# Mutating a minibinder against a Pseudonocardia lumazine-binding protein

The target is a lumazine-binding protein from Pseudonocardia, or possibly one domain of it.

Target sequence: MLPRLVRLAAPVLALGLLAGCSGGGGGDAPPAPDASAQARDAVTATFTAYSQALLRRDFTTACLSLTDDAKKALVADLNQRNIPAQTCEQSYAALYATDAATALDEQGRTITVTDVKVDGASASLTYSGSVKGKQLTQTLRAVQVAGGWQIAPGA

Starting binder: SIFFFFFFFPLFLKDYLDENGYLDPEYAEVYLLKDGNEEIIDGANKISKKDIEDNDVTFDANKGEFTFDKDGEKYLVRLKRR

Predicted structure:
Amino acid sequence: MLPRLVRLAAPVLALGLLAGCSGGGGGDAPPAPDASAQARDAVTATFTAYSQALLRRDFTTACLSLTDDAKKALVADLNQRNIPAQTCEQSYAALYATDAATALDEQGRTITVTDVKVDGASASLTYSGSVKGKQLTQTLRAVQVAGGWQIAPGA
Amino acid sequence: SIFFFFFFFPLFLKDYLDENGYLDPEYAEVYLLKDGNEEIIDGANKISKKDIEDNDVTFDANKGEFTFDKDGEKYLVRLKRR
Repeated sequence: MLPRLVRLAAPVLALGLLAGCSGGGGGDAPPAPDASAQARDAVTATFTAYSQALLRRDFTTACLSLTDDAKKALVADLNQRNIPAQTCEQSYAALYATDAATALDEQGRTITVTDVKVDGASASLTYSGSVKGKQLTQTLRAVQVAGGWQIAPGA
Repeated sequence: SIFFFFFFFPLFLKDYLDENGYLDPEYAEVYLLKDGNEEIIDGANKISKKDIEDNDVTFDANKGEFTFDKDGEKYLVRLKRR
């Protein structure tokens, strides 16, 4: 049984502002994109790429979304739990080899981002997902680095 | 220390329970949220793993806090670091 995707119509984002805005005194340009909205979208994209990578077991991509401190924290926490790992990738591989993987996949498939707040080079992102049939809502921290945003460790 | 891990809350919670599966007052403080106020309750050890897991949870790993509803009451749990 193979579902087929229908061809997508590509909406031309016509700047209706161009047509409607020509009544002003010359030189009126459309408003610039909101820099805060662009930052919120970039944080969301980082988180989405991270969560989707985990679903694919693409731990290299998932770990690129973490700060060095977050990777170190993940490794340390697994070792404290007697799950030996030396790297971020090994940590996720070990975690997804356990029975927890079923609940982690349920959460990953059901993710909804519900809020993103950006303050300069820092951000918080709130998301929810289903874990064993119950809603779990969580807030994470992200930081801006060269090349984009990364998920930072908790306090 | 408390580490942040995207999907880790159920395994993380285990560190804060006593041998009988109840919140350990040494590592967690429990508050009842009502009318916009926080009222500390003397009874963290009366909140079980099941009380938390059978309900929707909001967890803030940055603050080390989570909330859940039980029997029409809203609870806030503040976790302590070791």

Every structure and outcome here comes from computation, not from an experiment.

## The N-terminal loop and its neighbours

The first candidate combines F6Y, F7W and N55L, and is predicted to impair binding severely. In the starting binder, Phe6 lies against target Phe47, Tyr50, Ser51, Leu54, Ile111 and Tyr127, while Phe7 meets target Leu104. Larger, more polar rings may fit this mostly hydrophobic pocket poorly, but the candidate cannot be placed reliably enough to tell.

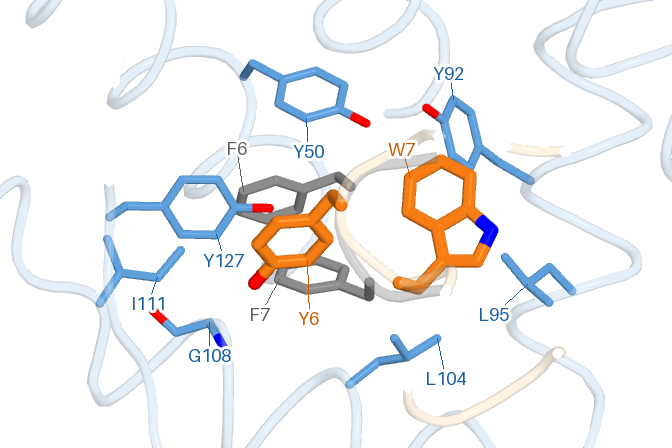
F6Y and F7W near target Tyr50, Leu104 and Tyr127, with old side chains gray, new ones orange and target residues blue. Dashes in these pictures mark polar contacts in a single prediction; the text counts only contacts that most of the models share.

Made from the same start, F6W, F8Y, L11E and D56L are predicted to impair binding. The binder shifts, and its Trp6 leaves the pocket for target Val131 and Lys132. Its Glu11 sits near target Asp77, probably a repulsive pairing, and its Asp15 loses a salt bridge to target Arg81.

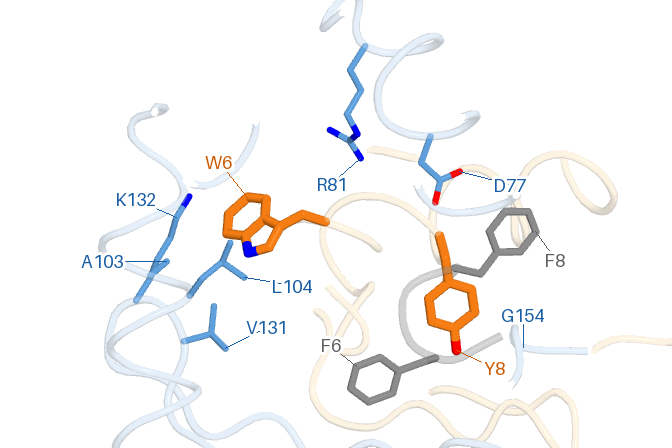
F6W and F8Y near target Asp77, Val131 and Lys132, with the old binder laid onto the new pose.

F6L alone is predicted to leave binding essentially unchanged. Binder Leu6 keeps target Phe47 and Tyr127 as partners and adds backbone hydrogen bonds to Tyr127 and Gln138, which may offset the lost packing. A ring appears dispensable here, though the start remains the running best.

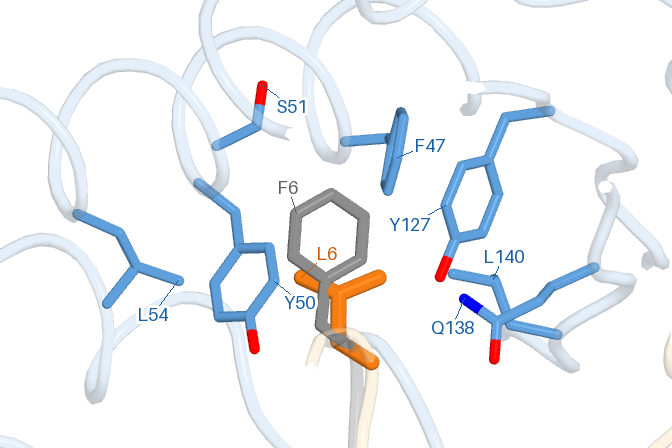
F6L among target Phe47, Tyr50, Tyr127 and Gln138.

Combining F6L with P10Y, F59H and A61Q is predicted to improve binding. Binder Tyr10 reaches target Val131, where proline had no steady contact. On the binder's pairing strand, His59 keeps the backbone bonds to target Thr137 and Thr139 and adds a hydrogen bond to Gln138, while binder Gln61 extends the backbone pairing at Thr139. The binder's Phe8 also gains target Tyr92 and Leu95. No single mutation can take the credit, and all four enter the running best.

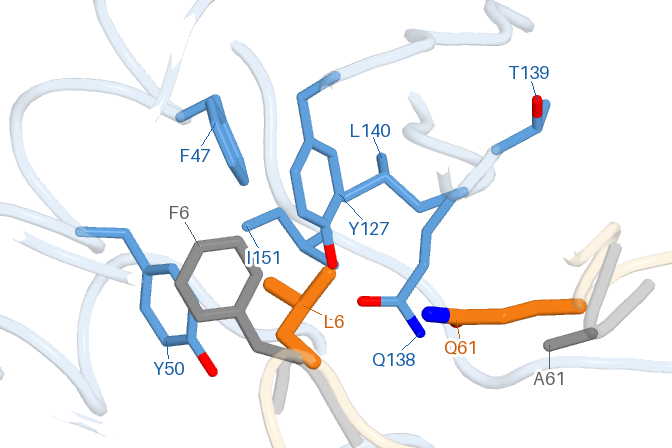
F6L and A61Q with target Phe47, Tyr127, Thr139 and Leu140.

## The first helix and the loop before it

With Y10M, D15R and D56N, the prediction is sharply impaired binding. Binder Met10 loses the contact with target Val131. Binder Arg15 finds a salt bridge to target Asp77, but puts a positive charge beside target Arg81, the partner of the old aspartate. Binder Asn56 preserves its predecessor's contacts, so the helix mutations are the likelier causes.

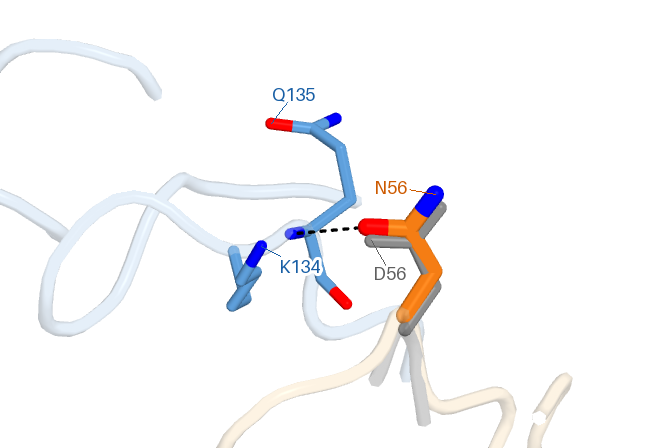
D56N beside target Lys134 and Gln135.

Y10L, L11M and F12I together are predicted to impair binding greatly. Binder Leu10 misses target Val131, and Ile12 gives up most of the phenylalanine's packing against target Asp77 and Arg81. Binder Met11 does reach that arginine, but the two branched side chains seem to lack the reach of the rings they replace.

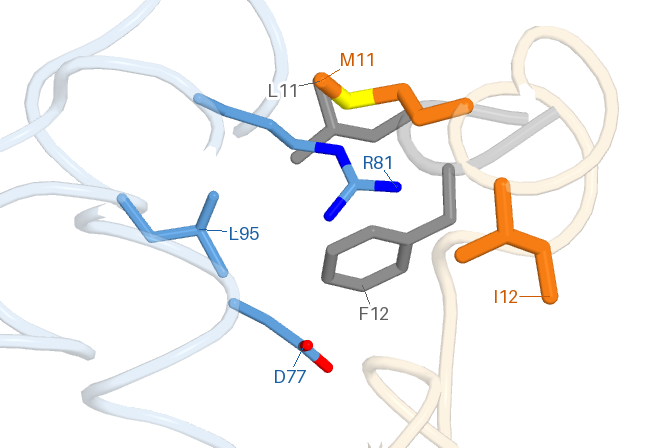
L11M and F12I near target Asp77, Arg81 and Leu95.

A candidate carrying L6I, F12M, N55G and N62G is also predicted to impair binding badly. The binder moves, drawing its Ile6 away from target Phe47 and Tyr50 and its Phe9 off target Leu136. Its Met12 only grazes target Arg81. The glycines may also loosen the loops flanking the pairing strand.

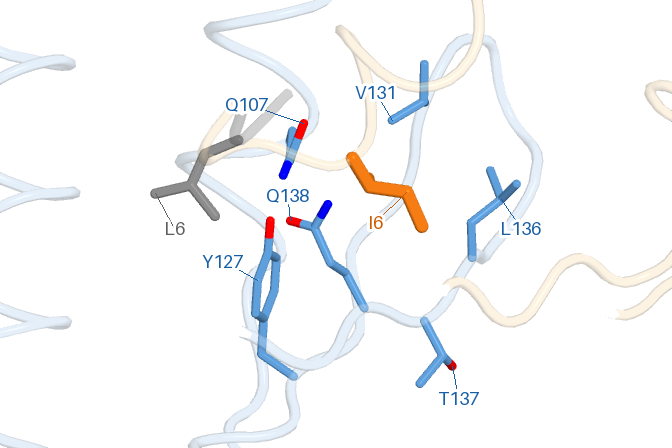
L6I near target Gln107, Tyr127 and Leu136, with the old binder superposed on the new pose.

I2V, L6Y, Y10K and D54E are predicted to impair binding. In a shifted pose, binder Tyr6 lies against target Ala100, Ala103, Leu104 and Val131, away from Phe47. Binder Lys10 gives up target Val131, and Glu54 loses a backbone hydrogen bond to target Lys134. New packing by binder Val2 apparently cannot compensate.

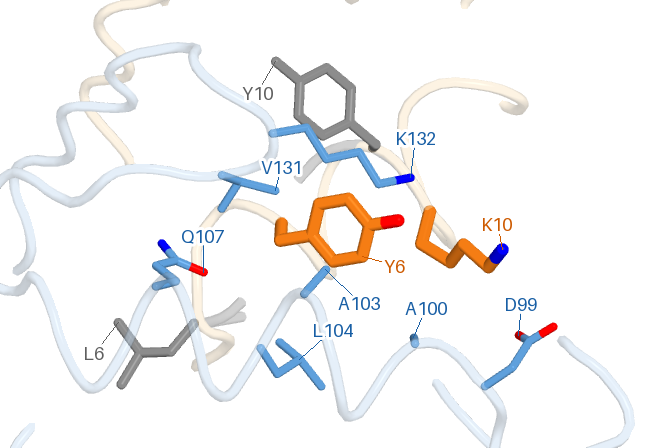
L6Y and Y10K near target Ala100, Leu104 and Val131, with the old binder laid onto the new pose.

For F8Y, F9Q, F12K and D60S, predicted binding is heavily impaired. No trustworthy pose emerges, leaving only the old contacts as clues: binder Phe8 meets target Tyr92, Leu95 and Leu104, Phe9 meets target Leu136, and Phe12 meets target Asp77 and Arg81. Making this whole hydrophobic stretch more polar plausibly disrupts its packing.

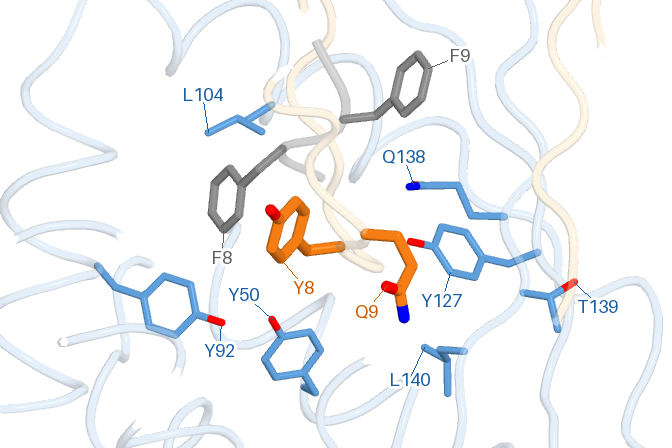
F8Y and F9Q near target Tyr92, Leu104 and Gln138, with the candidate laid onto the earlier pose.

I2S, F8A and L11Y are predicted to improve binding, and they join the running best. Binder Ala8 surrenders most of its packing, but Tyr11 now lies against target Arg81, Leu95 and Ala100, where leucine only brushed Leu95. Removing one ring may make room for another a helical turn away, although the mutations are not tested separately. Binder Glu53 also gains a salt bridge to target Lys132, which at the same time comes near the binder's like-charged Lys49.

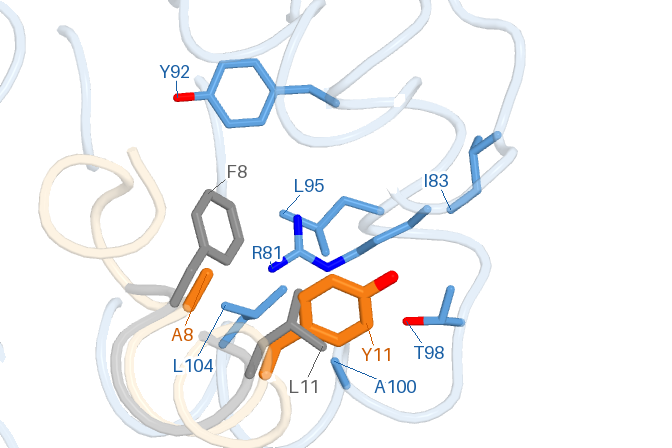
L11Y and F8A among target Arg81, Leu95, Ala100 and Leu104.

L6I, Y10F, D54Q and R81Y are predicted to impair binding. Binder Phe10 still covers target Val131, so the cost may lie elsewhere. Binder Ile6 loses target Tyr127, while Gln54 and Tyr81 of the binder lose hydrogen bonds to target Lys134 and Ala155, respectively.

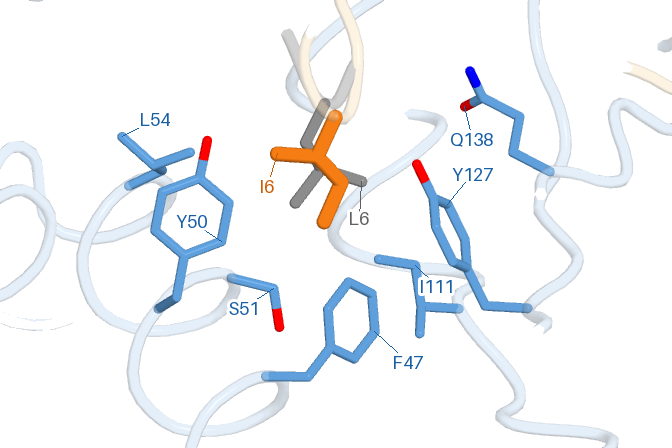
L6I beside target Phe47, Tyr50 and Tyr127.

When Y10V, D15S and N62K are combined, predicted binding is greatly impaired. Binder Val10 scarcely reaches target Val131, and the short, neutral Ser15 cannot keep the salt bridge to target Arg81. Binder Tyr11 comes off that arginine too. Binder position 62 makes only glancing contacts either way.

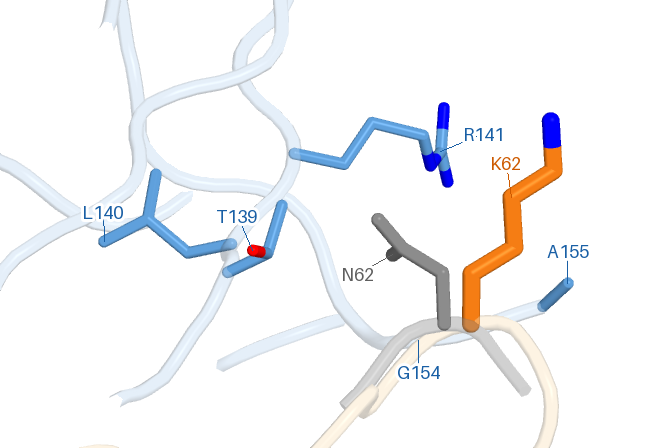
N62K near target Thr139, Arg141 and Ala155.

S1D, F9Y and Y11R are predicted to impair binding severely. The binder repositions, with its Tyr9 leaving target Leu136 and its Leu6 leaving target Tyr127. Its Arg11 loses the tyrosine's broad packing and barely meets target Arg81, which may repel it.

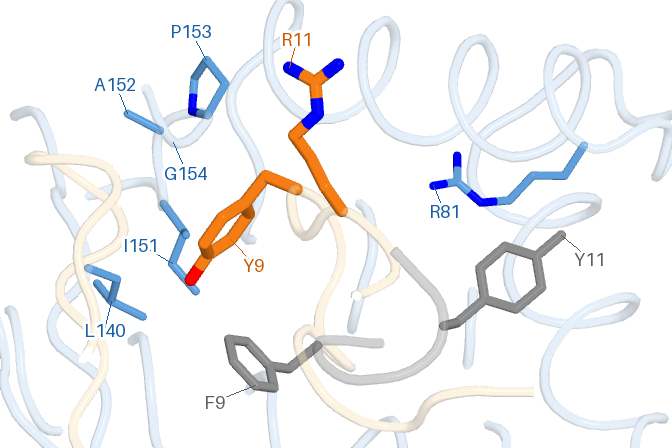
Y11R and F9Y with target Arg81, Leu140 and Ile151, the old binder overlaid on the new pose.

## The hydrophobic pocket and the strand edge

On its own, F3Y makes no appreciable difference to predicted binding and is not kept. Binder Phe3 has no steady partner in the running best, and tyrosine merely skims target Gly154 and Ala155, so the hydroxyl seems to have little to help or disturb.

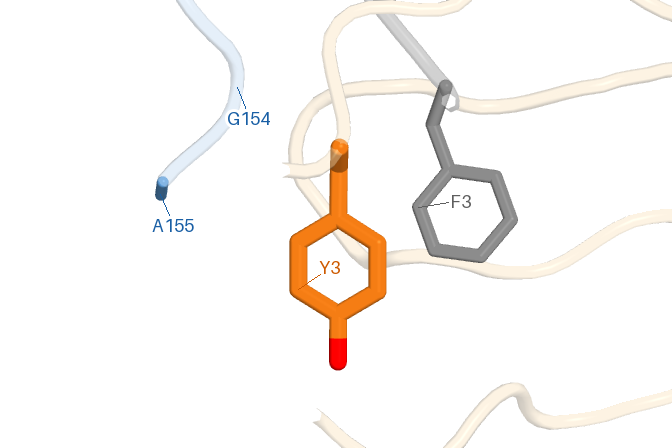
F3Y beside target Gly154 and Ala155.

L6F, Y11L and H59F, which restore three starting residues, are predicted to impair binding. Binder Phe6 packs widely in the pocket, but Leu11 loses most of the tyrosine's contacts, and Phe59 cannot make histidine's hydrogen bond to target Gln138. The salt bridge to target Lys132 goes too. Fuller packing in the pocket apparently does not repay these losses.

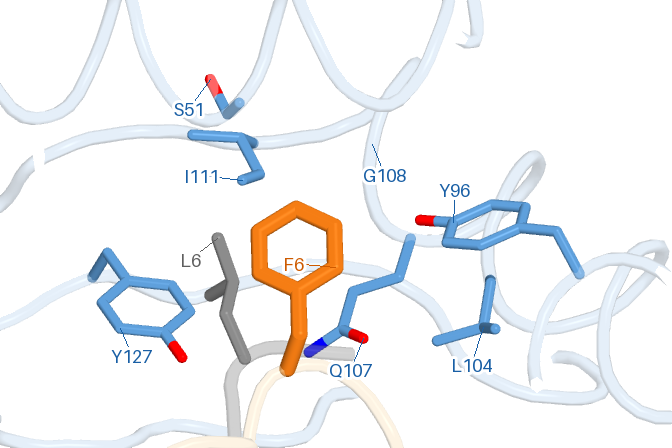
L6F among target Ser51, Leu104, Gln107 and Ile111.

The candidate with D54E, V57F and H59Y is predicted to impair binding drastically. In the running best, Val57 and His59 pair through their backbones with target Gln135, Thr137 and Thr139, and the valine rests on target Leu136. Bulkier side chains might obstruct that pairing, but without a reliable pose this is conjecture.

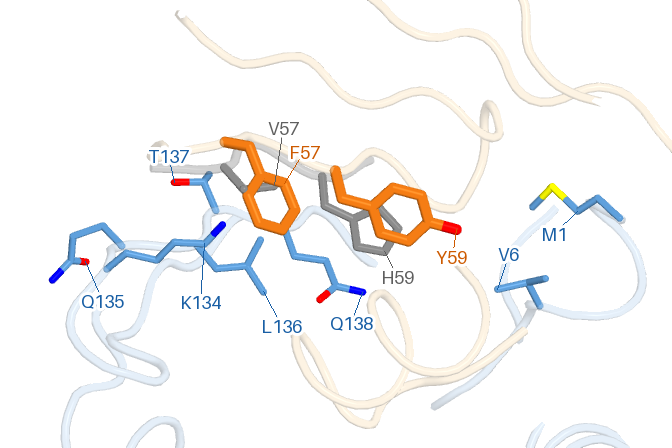
H59Y and V57F with target Gln135, Leu136, Thr137 and Gln138.

F7G by itself is predicted to improve binding and is carried forward. Binder Phe7 had packed against target Ser51, Leu54, Gln107 and Ile111, whereas glycine makes just a backbone hydrogen bond to Gln107. Nearby, binder Phe3 and Phe4 gain backbone hydrogen bonds to target Asp77 and Gln138, and binder Leu6 reaches target Leu104, though a few other contacts lapse. Removing the ring probably lets the loop settle more closely into the site.

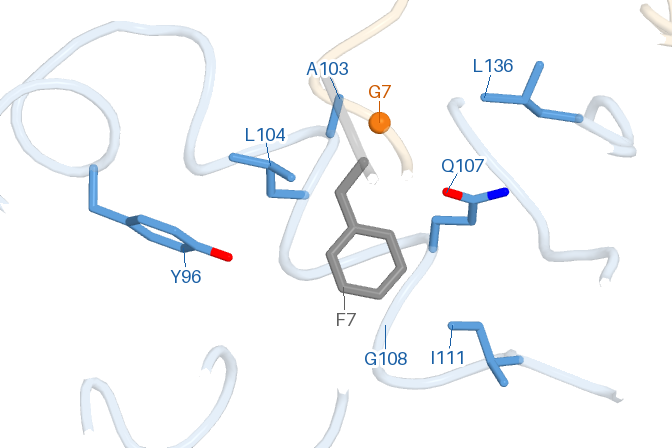
F7G near target Leu104, Gln107 and Ile111.

## The whole interface

The overall best design carries I2S, F6L, F7G, F8A, P10Y, L11Y, F59H and A61Q. It is predicted to bind far better than the start, with a confidently modelled interface.

Final binder: SSFFFLGAFYYFLKDYLDENGYLDPEYAEVYLLKDGNEEIIDGANKISKKDIEDNDVTHDQNKGEFTFDKDGEKYLVRLKRR

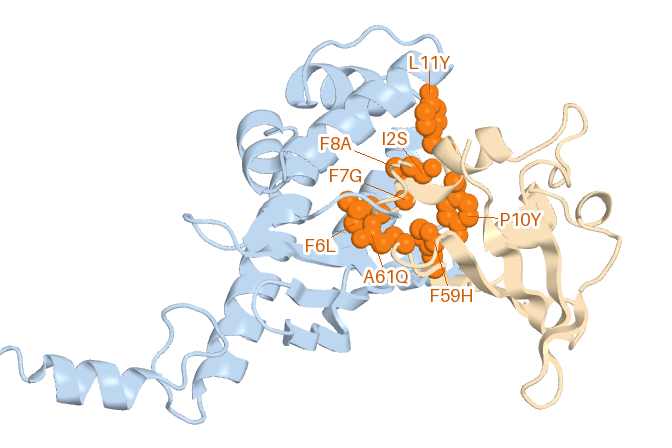
The final complex, with the target pale blue, the binder pale orange and side chains that differ from the start as orange spheres.

In the binder's N-terminal segment, the predictions favor leucine at position 6, against target Phe47, Leu104 and Tyr127, followed by glycine at 7 and a small residue at 8. Along the helix they favor rings: Phe9 on target Leu136, Tyr10 on target Val131, and Tyr11 and Phe12 around target Arg81 and Leu95. An acidic residue at binder position 15 pairs with that same arginine. At the strand edge, they favor a compact Val57, a hydrogen-bonding His59 and Gln61 in the binder, with backbones paired along target Gln135 to Thr139.

The predictions disfavor candidates with tyrosine, tryptophan or isoleucine at binder position 6, more polar residues at 9, nonaromatic residues at 10 to 12, no negative charge at 15, or added bulk at 57 and 59. These preferences are inferred from grouped mutations, and only glycine at 7 is isolated as a predicted improvement.